# A nanobody against a dsDNA-mimic protein

The starting design is a nanobody whose CDR loops rest on a largely helical, acidic face of a dsDNA-mimic protein from Marinobacteraceae. All structures and binding outcomes here come from prediction, not measurement.

Target: MQVRFTAKPEHQEAWKTILNGLCEDFESGMAFQDRMLEHFGEEVDACLEELLESWGTEVFYVETWEQEGNRFLFEIPATSDWEDLVEDLKKLFLLCPVSDLVIEFIPDGDE

Starting binder: QVQLVESGGGLVQPGRSLRLSCAASGYDLSNFYTAWYRQAPGKQRELVASIGRYGRIKYADSVKGRFTISRDNGKNTVYLQMNSLKPEDTAVYYCNVWFGLYWGQGTQVTVSS

The predicted pose of the binder on its target:
Amino acid sequence: MQVRFTAKPEHQEAWKTILNGLCEDFESGMAFQDRMLEHFGEEVDACLEELLESWGTEVFYVETWEQEGNRFLFEIPATSDWEDLVEDLKKLFLLCPVSDLVIEFIPDGDE
Amino acid sequence: QVQLVESGGGLVQPGRSLRLSCAASGYDLSNFYTAWYRQAPGKQRELVASIGRYGRIKYADSVKGRFTISRDNGKNTVYLQMNSLKPEDTAVYYCNVWFGLYWGQGTQVTVSS
């Protein structure tokens, strides 16, 4: 699945740090939750905890990520229940908030 | 490093109660999701109960109304109160911190006549 959004300028460094940690050092997963709390507050953190409880940590196993200015793109593993996951992820990202949010399931049919 | 020690397991008769404890060292449990899992022989490990950073509690359907998860901030300990125990509750019970990241070694609970 691919996630794309525009971050507020004041959140650029936070998102860079978060995505880099999720991609390169997933064993720091407790630090991920702490960074989300630190930068986005308790409402976001509570939403994140519910998402992790419903979907597990693999939903934030970032495979790759890219940044162009305030625009961020990252890829996470696909799931068979992707439609429900997309709705839960939207809830989280809109609370941060982000703008121009797009979450797409990329079918593997065109190998 | 986080270390988790479970205690309070044992052999009990059906209908009796046990209280499991998960004591942590090297970390403050009050800040993170903590859960009890169990694994019976030949079965997959299953969630029994969880308590979140903000106090949100969940139970497996099979234990609702019989088991109670709680947290003591002063003792850095999470508990599982198990009432009305049944033979099907027989398992090794594991403490978990943060969605599968840290596990204790487990404590055996056996419910038998």
């Amino acid at each position: 699945m691919q996630v794309r959004f525009t971050a507020k300028p004041e959140h650029q460094e936070a998102w860079k740090t978060i995505l880099n940690g999720l991609c390169e050092d997933f064993e720091s997963g407790m630090a991920f939750q702490d960074r989300m709390l630190e930068h986005f507050g308790e409402e976001v953190d509570a939403c994140l905890e519910e998402l992790l409880e419903s979907w597990g940590t693999e939903v934030f196993y970032v495979e790759t990520w890219e940044q162009e200015g305030n625009r961020f793109l990252f890829e996470i593993p696909a799931t068979s229940d992707w439609e429900d996951l997309v709705e839960d992820l939207k809830k989280l990202f809109l609370l941060c908030p982000v703008s121009d949010l797009v979450i797409e399931f990329i079918p593997d049919g065109d190998e | 490093q986080v270390q988790l020690v479970e205690s309070g397991g044992g052999l009990v008769q059906p209908g009796r109660s046990l209280r499991l404890s998960c004591a942590a060292s090297g970390y403050d449990l009050s800040n993170f999701y903590t859960a009890w899992y169990r694994q019976a022989p030949g079965k997959q490990r299953e969630l029994v109960a969880s308590i979140g950073r903000y106090g949100r509690i969940k139970y497996a359907d099979s234990v609702k109304g019989r088991f109670t998860i709680s947290r003591d901030n002063g003792k850095n300990t999470v508990y599982l109160q198990m009432n009305s125990l049944k033979p099907e509750d027989t398992a090794v019970y594991y403490c978990n911190v943060w969605f599968g990241l840290y596990w204790g070694q487990g404590t055996q609970v056996t419910v038998s006549s």

Numbering is sequential along each chain, with no antibody scheme. Binder Y27, F32, W98, L101 and Y102 gather around target M30. From CDR2, R53, Y54, R56 and K58 meet the target's acidic side chains, while binder Y33, S50 and F99 all reach target E53.

Each trial makes substitutions in the running best, initially this starting binder, and is compared with it.

## CDR1 beside target M30

Problem: Is F to D at position 32 a predicted improvement over the running best?

Solution: No, it is a large step backward. Binder F32 lies against target M30 and D34, and with aspartate the binder cannot be placed reliably. In this particular design, the ring may help hold the pose.

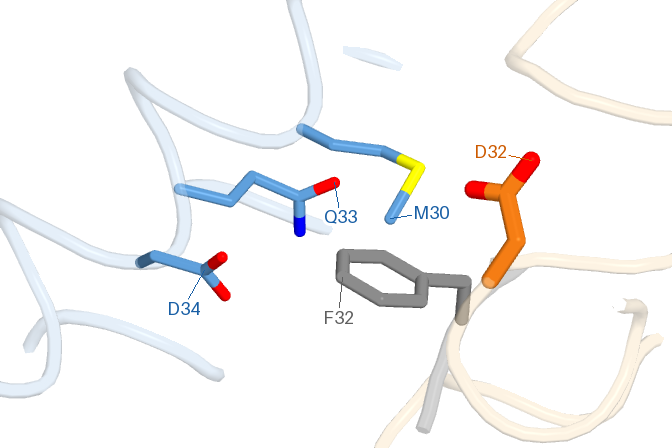
F to D at 32 near target M30, Q33 and D34, with the old side chain gray, the new one orange and target residues blue. Only one of the repeated predictions is pictured each time, with dashes for its possible hydrogen bonds; only those that persist from model to model count as bonds in the text.

Problem: Does F to L at position 32 make this a weaker predicted binder?

Solution: Yes, much weaker. Leucine keeps the hydrophobic character of the ring that meets target M30 and D34, yet no dependable pose emerges. Greasiness alone seems insufficient here, so F32 stays.

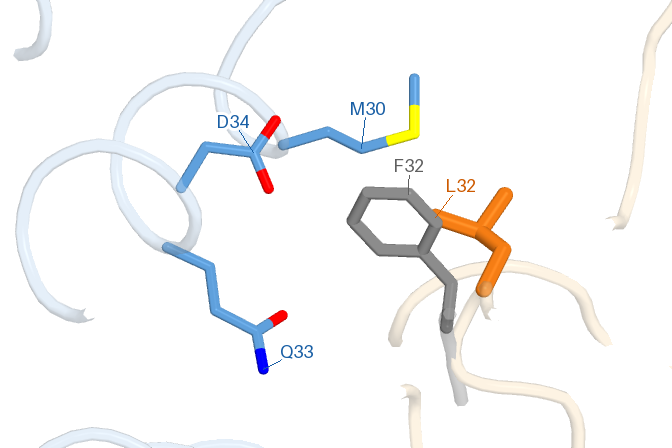
F to L at 32, with target M30, Q33 and D34.

## Contacts across the CDR loops

Problem: Are S to K at position 50 and L to R at position 101 together likely to harm binding?

Solution: Yes, they are predicted to be very harmful. Binder S50 hydrogen-bonds to target E53, and binder L101 touches target M30. Positive charge might seem to suit an acidic target, but the variant has no convincing fit. Either long side chain could be responsible.

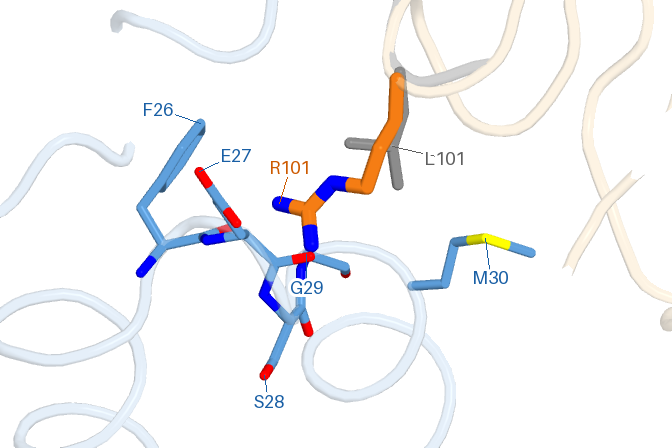
L to R at 101, overlaid on the earlier pose, with target F26 through M30.

Problem: Is binding predicted to be better with Y to K at position 27 and R to S at position 53?

Solution: No, far worse, and the pose becomes uncertain. Binder Y27 covers target M30. Binder R53 forms salt bridges with target D34 and D45, touches Q33, and has a backbone hydrogen bond with E49. Serine cannot supply that reach or charge, though the change at 27 may also contribute.

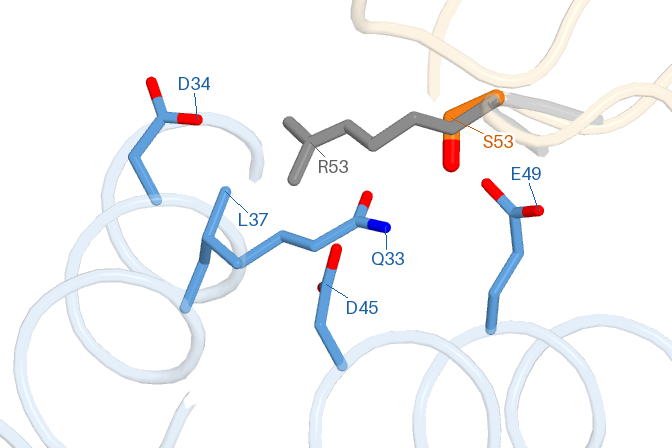
R to S at 53, overlaid on the earlier pose, with target Q33, D34, L37, D45 and E49.

## CDR2 and CDR3 along the target helices

Problem: What, in brief, is the predicted binding consequence of Y to P at position 54?

Solution: A steep decline. Binder Y54 rests along target E42, D45 and A46 and hydrogen-bonds to D45. Proline cannot donate that bond and constrains the backbone, which may be why no clear pose remains.

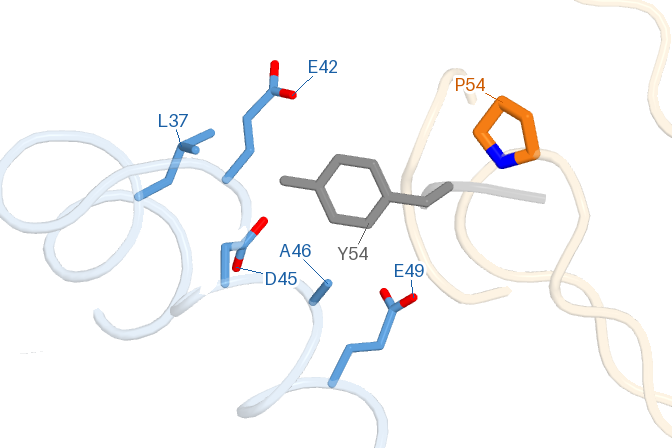
Y to P at 54, overlaid on the earlier pose, with target L37, E42, D45, A46 and E49.

Problem: Could you tell me whether Y to R at position 54 is likely to hurt the interaction?

Solution: Yes, it is predicted to hurt badly. Arginine could in principle pair with target E42 or D45, but the complex is no longer modelled with confidence. Complementary charge apparently cannot replace the tyrosine's fit.

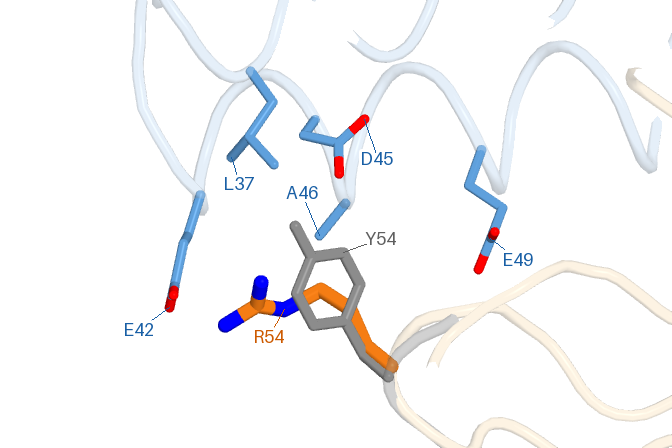
Y to R at 54, overlaid on the earlier pose, with target L37, E42, D45, A46 and E49.

Problem: Is F to L at position 99 a predicted improvement over the running best?

Solution: No, it is a major setback. Binder F99 nestles against target L52, E53 and T57. The smaller leucine yields no trustworthy pose, suggesting that this spot needs a broad ring.

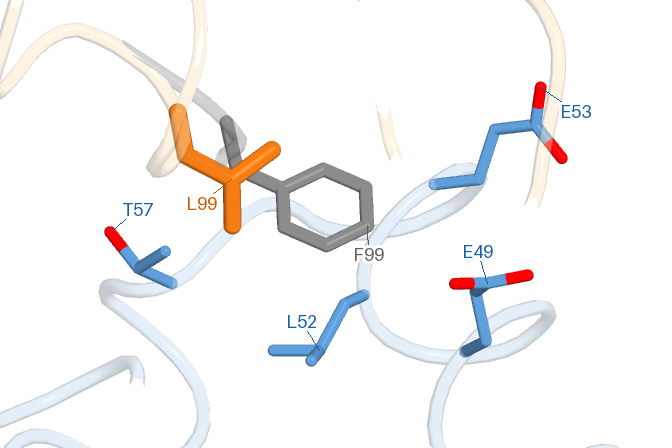
F to L at 99, overlaid on the earlier pose, with target E49, L52, E53 and T57.

Problem: Does Y to Q at position 54 weaken predicted binding?

Solution: Yes, greatly, leaving the binder's placement in doubt. Glutamine can donate a hydrogen bond, as the tyrosine does to target D45, but it lacks the flat surface that probably steadies the loop against the helix.

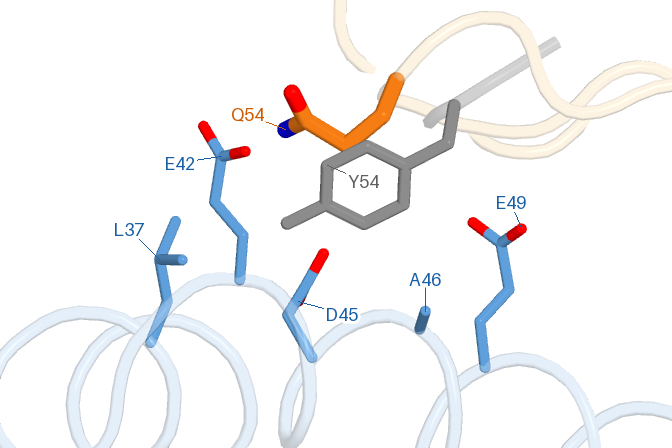
Y to Q at 54, with target L37, E42, D45, A46 and E49.

Problem: Are R to T at position 53 and L to T at position 101 likely to harm binding?

Solution: Yes, severe harm is predicted, with no settled pose. Threonine cannot make the arginine's salt bridges to target D34 and D45, and it offers target M30 less nonpolar surface than leucine. The two effects cannot be separated.

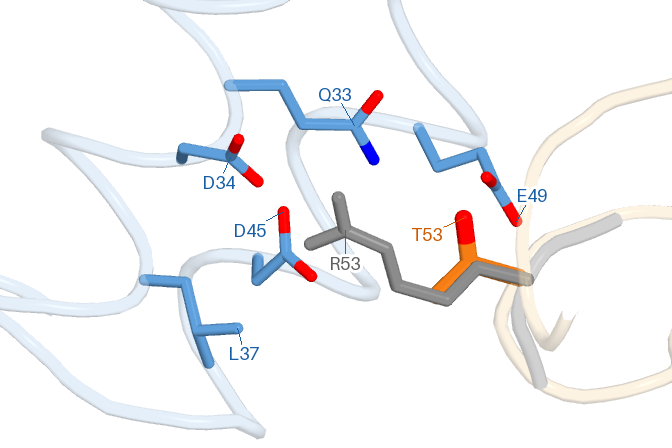
R to T at 53, overlaid on the earlier pose, with target Q33, D34, L37, D45 and E49.

Problem: Is the target predicted to be bound better with Y to F at position 27 and L to A at position 101?

Solution: No, much worse. Both original residues touch target M30, and the variant finds no reliable arrangement. Trimming leucine is a bigger change than removing a hydroxyl, but neither is tested alone.

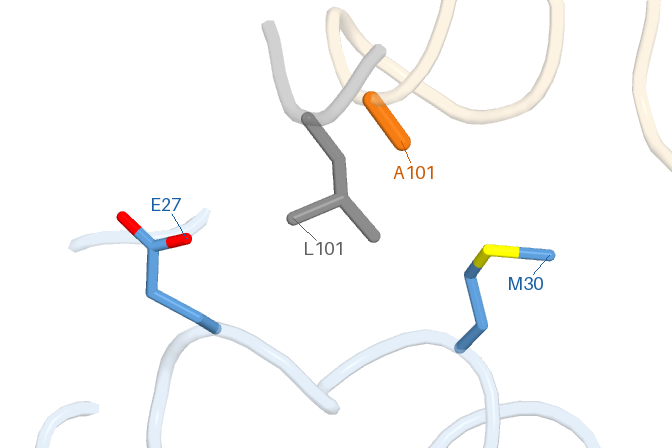
L to A at 101, with target E27 and M30.

## Around target E49 and E53

Problem: What is the predicted binding consequence of F to Y at position 99 with Y to V at position 102?

Solution: Essentially none. Binder Y99 keeps the ring's contacts with target L52, E53 and T57 and adds a hydrogen bond to E49, while binder V102 loses hold of target M30. Binder R53 and Y54 gain contact with target E49, and binder W98 with target F32. However, binder Y33 and S50 let go of target E53, and binder Y54 leaves target E42. Gains and losses may cancel, and neither substitution is kept.

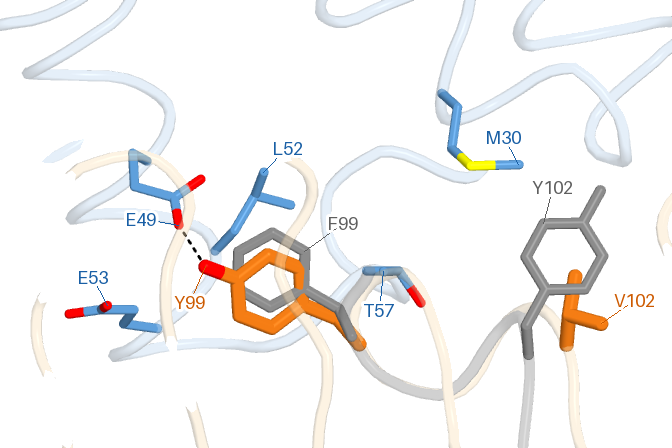
F to Y at 99 and Y to V at 102, with target M30, E49, L52, E53 and T57.

Problem: Would you say G to Y at position 52 is likely to hurt the interaction?

Solution: Yes, the predicted damage is large. Binder G52 only grazes target E49, and tyrosine gives no credible pose. There may be no room for a ring, or the loop may need glycine's flexibility.

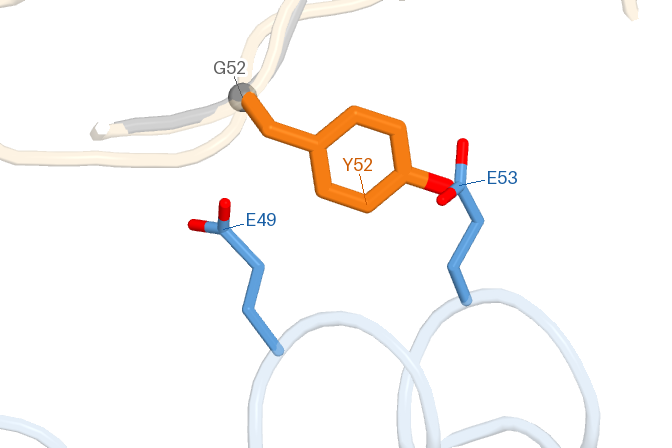
G to Y at 52, overlaid on the earlier pose, with target E49 and E53.

Problem: Is Y to W at position 33 a predicted improvement over the running best?

Solution: Yes, an improvement. Binder Y33 leans on target E53, whereas W33 hydrogen-bonds to it and lies against target E49. Tryptophan plausibly suits glutamates because its ring covers their nonpolar stems while its NH can bond to a carboxylate. This becomes the running best.

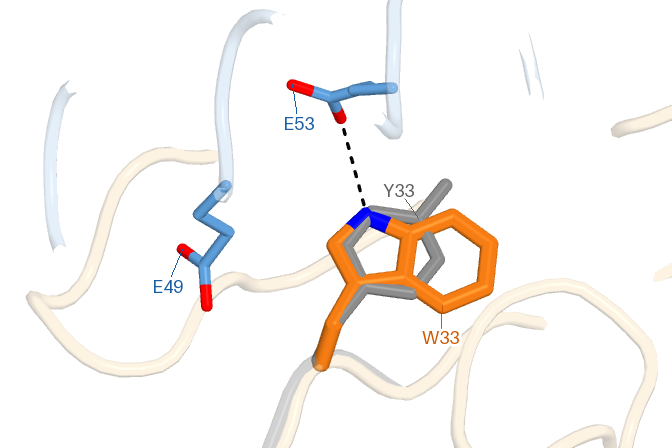
Y to W at 33, with target E49 and E53.

Problem: Does Y to N at position 54 make the new running best a weaker predicted binder?

Solution: Yes, far weaker. The tyrosine still hydrogen-bonds to target D45 and rests on D45 and A46, and asparagine leaves the pose unresolved. As with proline, arginine and glutamine, the missing ring is a likely cause.

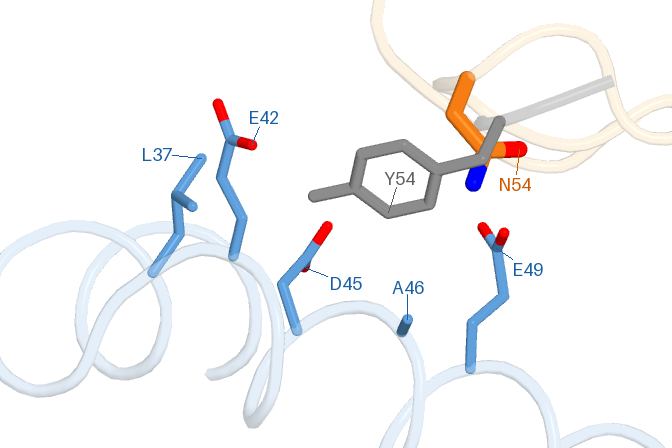
Y to N at 54, with target L37, E42, D45, A46 and E49.

Problem: Is G to H at position 52 likely to harm binding?

Solution: Yes, it is predicted to be highly harmful. Histidine is smaller than tyrosine, yet it too prevents a believable fit where glycine skims target E49. Crowding or backbone strain could explain both results.

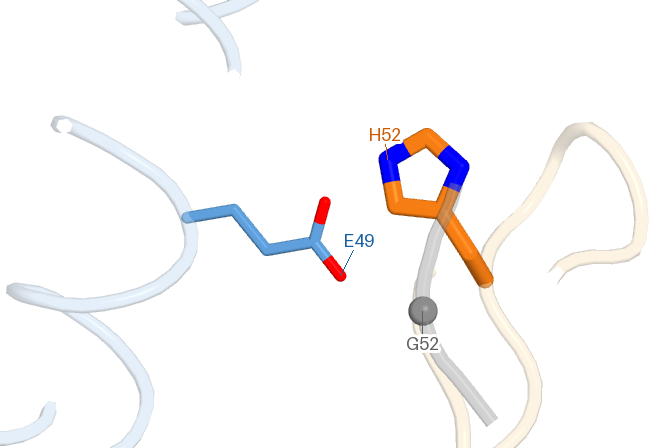
G to H at 52, with target E49.

Problem: With W33 in place, is predicted binding better with F to L at position 99?

Solution: No, far worse. The phenylalanine still meets target L52, E53 and T57, and leucine again leaves the docking uncertain. W33 apparently cannot compensate for losing this ring.

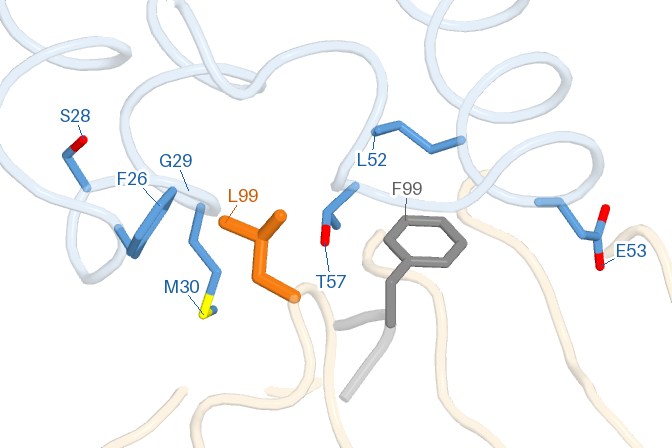
F to L at 99, overlaid on the earlier pose, with target F26, S28, G29, M30, L52, E53 and T57.

Problem: What is the predicted binding consequence of R to N at position 56?

Solution: Little or none. Binder R56 forms salt bridges with target E50 and E53, whereas asparagine merely brushes E53. Those bridges seem dispensable, perhaps because water competes for the charges. The running best keeps R56.

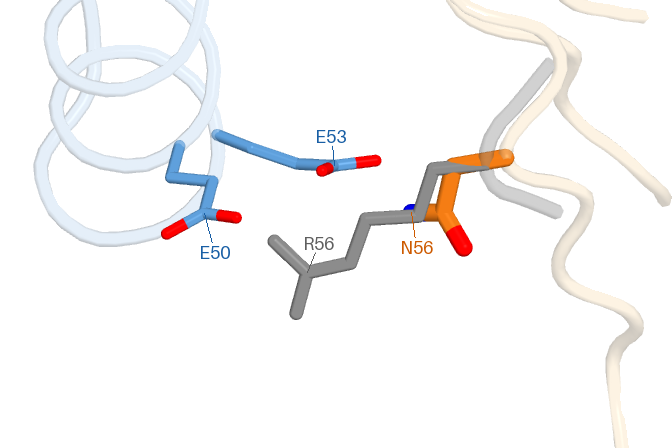
R to N at 56, with target E50 and E53.

## The patch around target G29 and M30

Problem: Could you tell me whether R to Q at position 56 with W to D at position 98 is likely to hurt the interaction?

Solution: No, the pair is predicted to help, and both substitutions are carried forward. Binder Q56 gives up the salt bridges and only skims target A46 and E49. Binder W98 touches target G29, M30, L52 and T57 and hydrogen-bonds to Q33. Its replacement, D98, sits against target S28 and M30, hydrogen-bonding to S28 and the backbone of G29 and M30.

Those residues lie at the start of a helix, where free backbone NH groups welcome a carboxylate. Binder F99 also gains target G29, Q33 and E49 while leaving T57. Binder R53 loses target Q33, and binder L101 loses target M30. Capping the helix is a plausible source of the gain, but neither substitution is isolated.

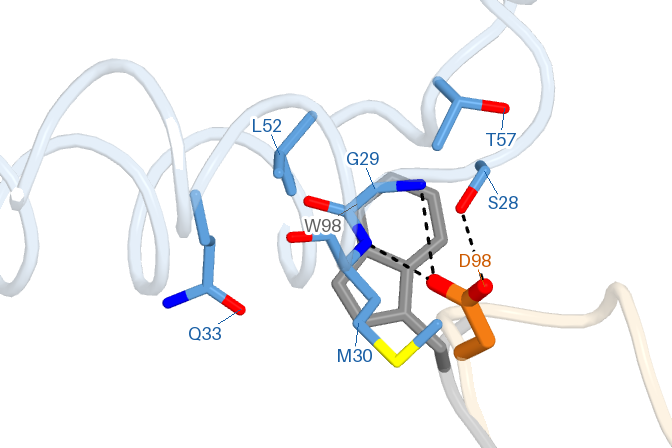
W to D at 98, with target S28, G29, M30, Q33, L52 and T57.

Problem: Is F to D at position 32 a predicted improvement over this running best?

Solution: Yes, an improvement, and it is kept. Binder D32 retains contact with target M30 but drops D34, and binder R53 regains target Q33. These small shifts do not explain why a substitution so damaging in the starting design now helps. Perhaps the intervening changes secure the pose enough to make the ring unnecessary.

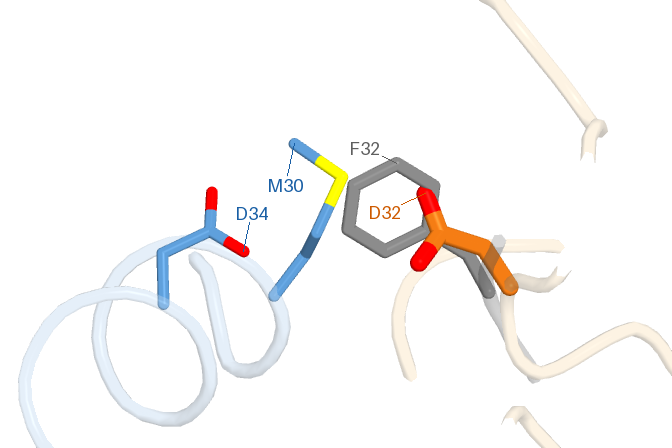
F to D at 32, with target M30 and D34.

## The whole interface

The overall best carries D32, W33, Q56 and D98. It is predicted to bind far better than the start, with a confidently modelled interface.

Final binder: QVQLVESGGGLVQPGRSLRLSCAASGYDLSNDWTAWYRQAPGKQRELVASIGRYGQIKYADSVKGRFTISRDNGKNTVYLQMNSLKPEDTAVYYCNVDFGLYWGQGTQVTVSS

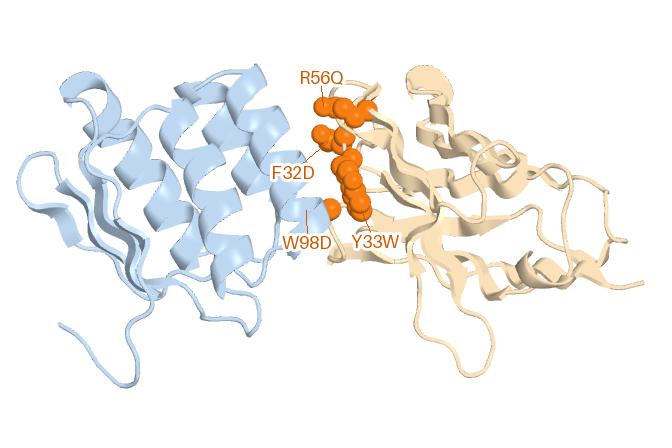
The final complex, with the target pale blue, the binder pale orange and side chains that differ from the start as orange spheres.

Along the acidic helix, the predictions favor aromatic binder residues: tryptophan at 33 against target E49 and E53, tyrosine at 54 against target D45 and A46, and a ring at 99 beside target L52. They also favor keeping binder R53 paired with target D34 and D45, although its replacements are only tested alongside other changes. Binder S50 and K58 remain partners of target E53, while position 56 can do without its charge.

Near target M30, the favored design caps the helix with binder D98 and retains Y27 and L101, the latter now against target E27 and S28. Aspartate at binder position 32 is favored only with the other kept substitutions present.

The predictions argue against bulk at binder position 52, removing the rings at 54 or 99, and assuming that extra positive charge will help simply because the target is acidic.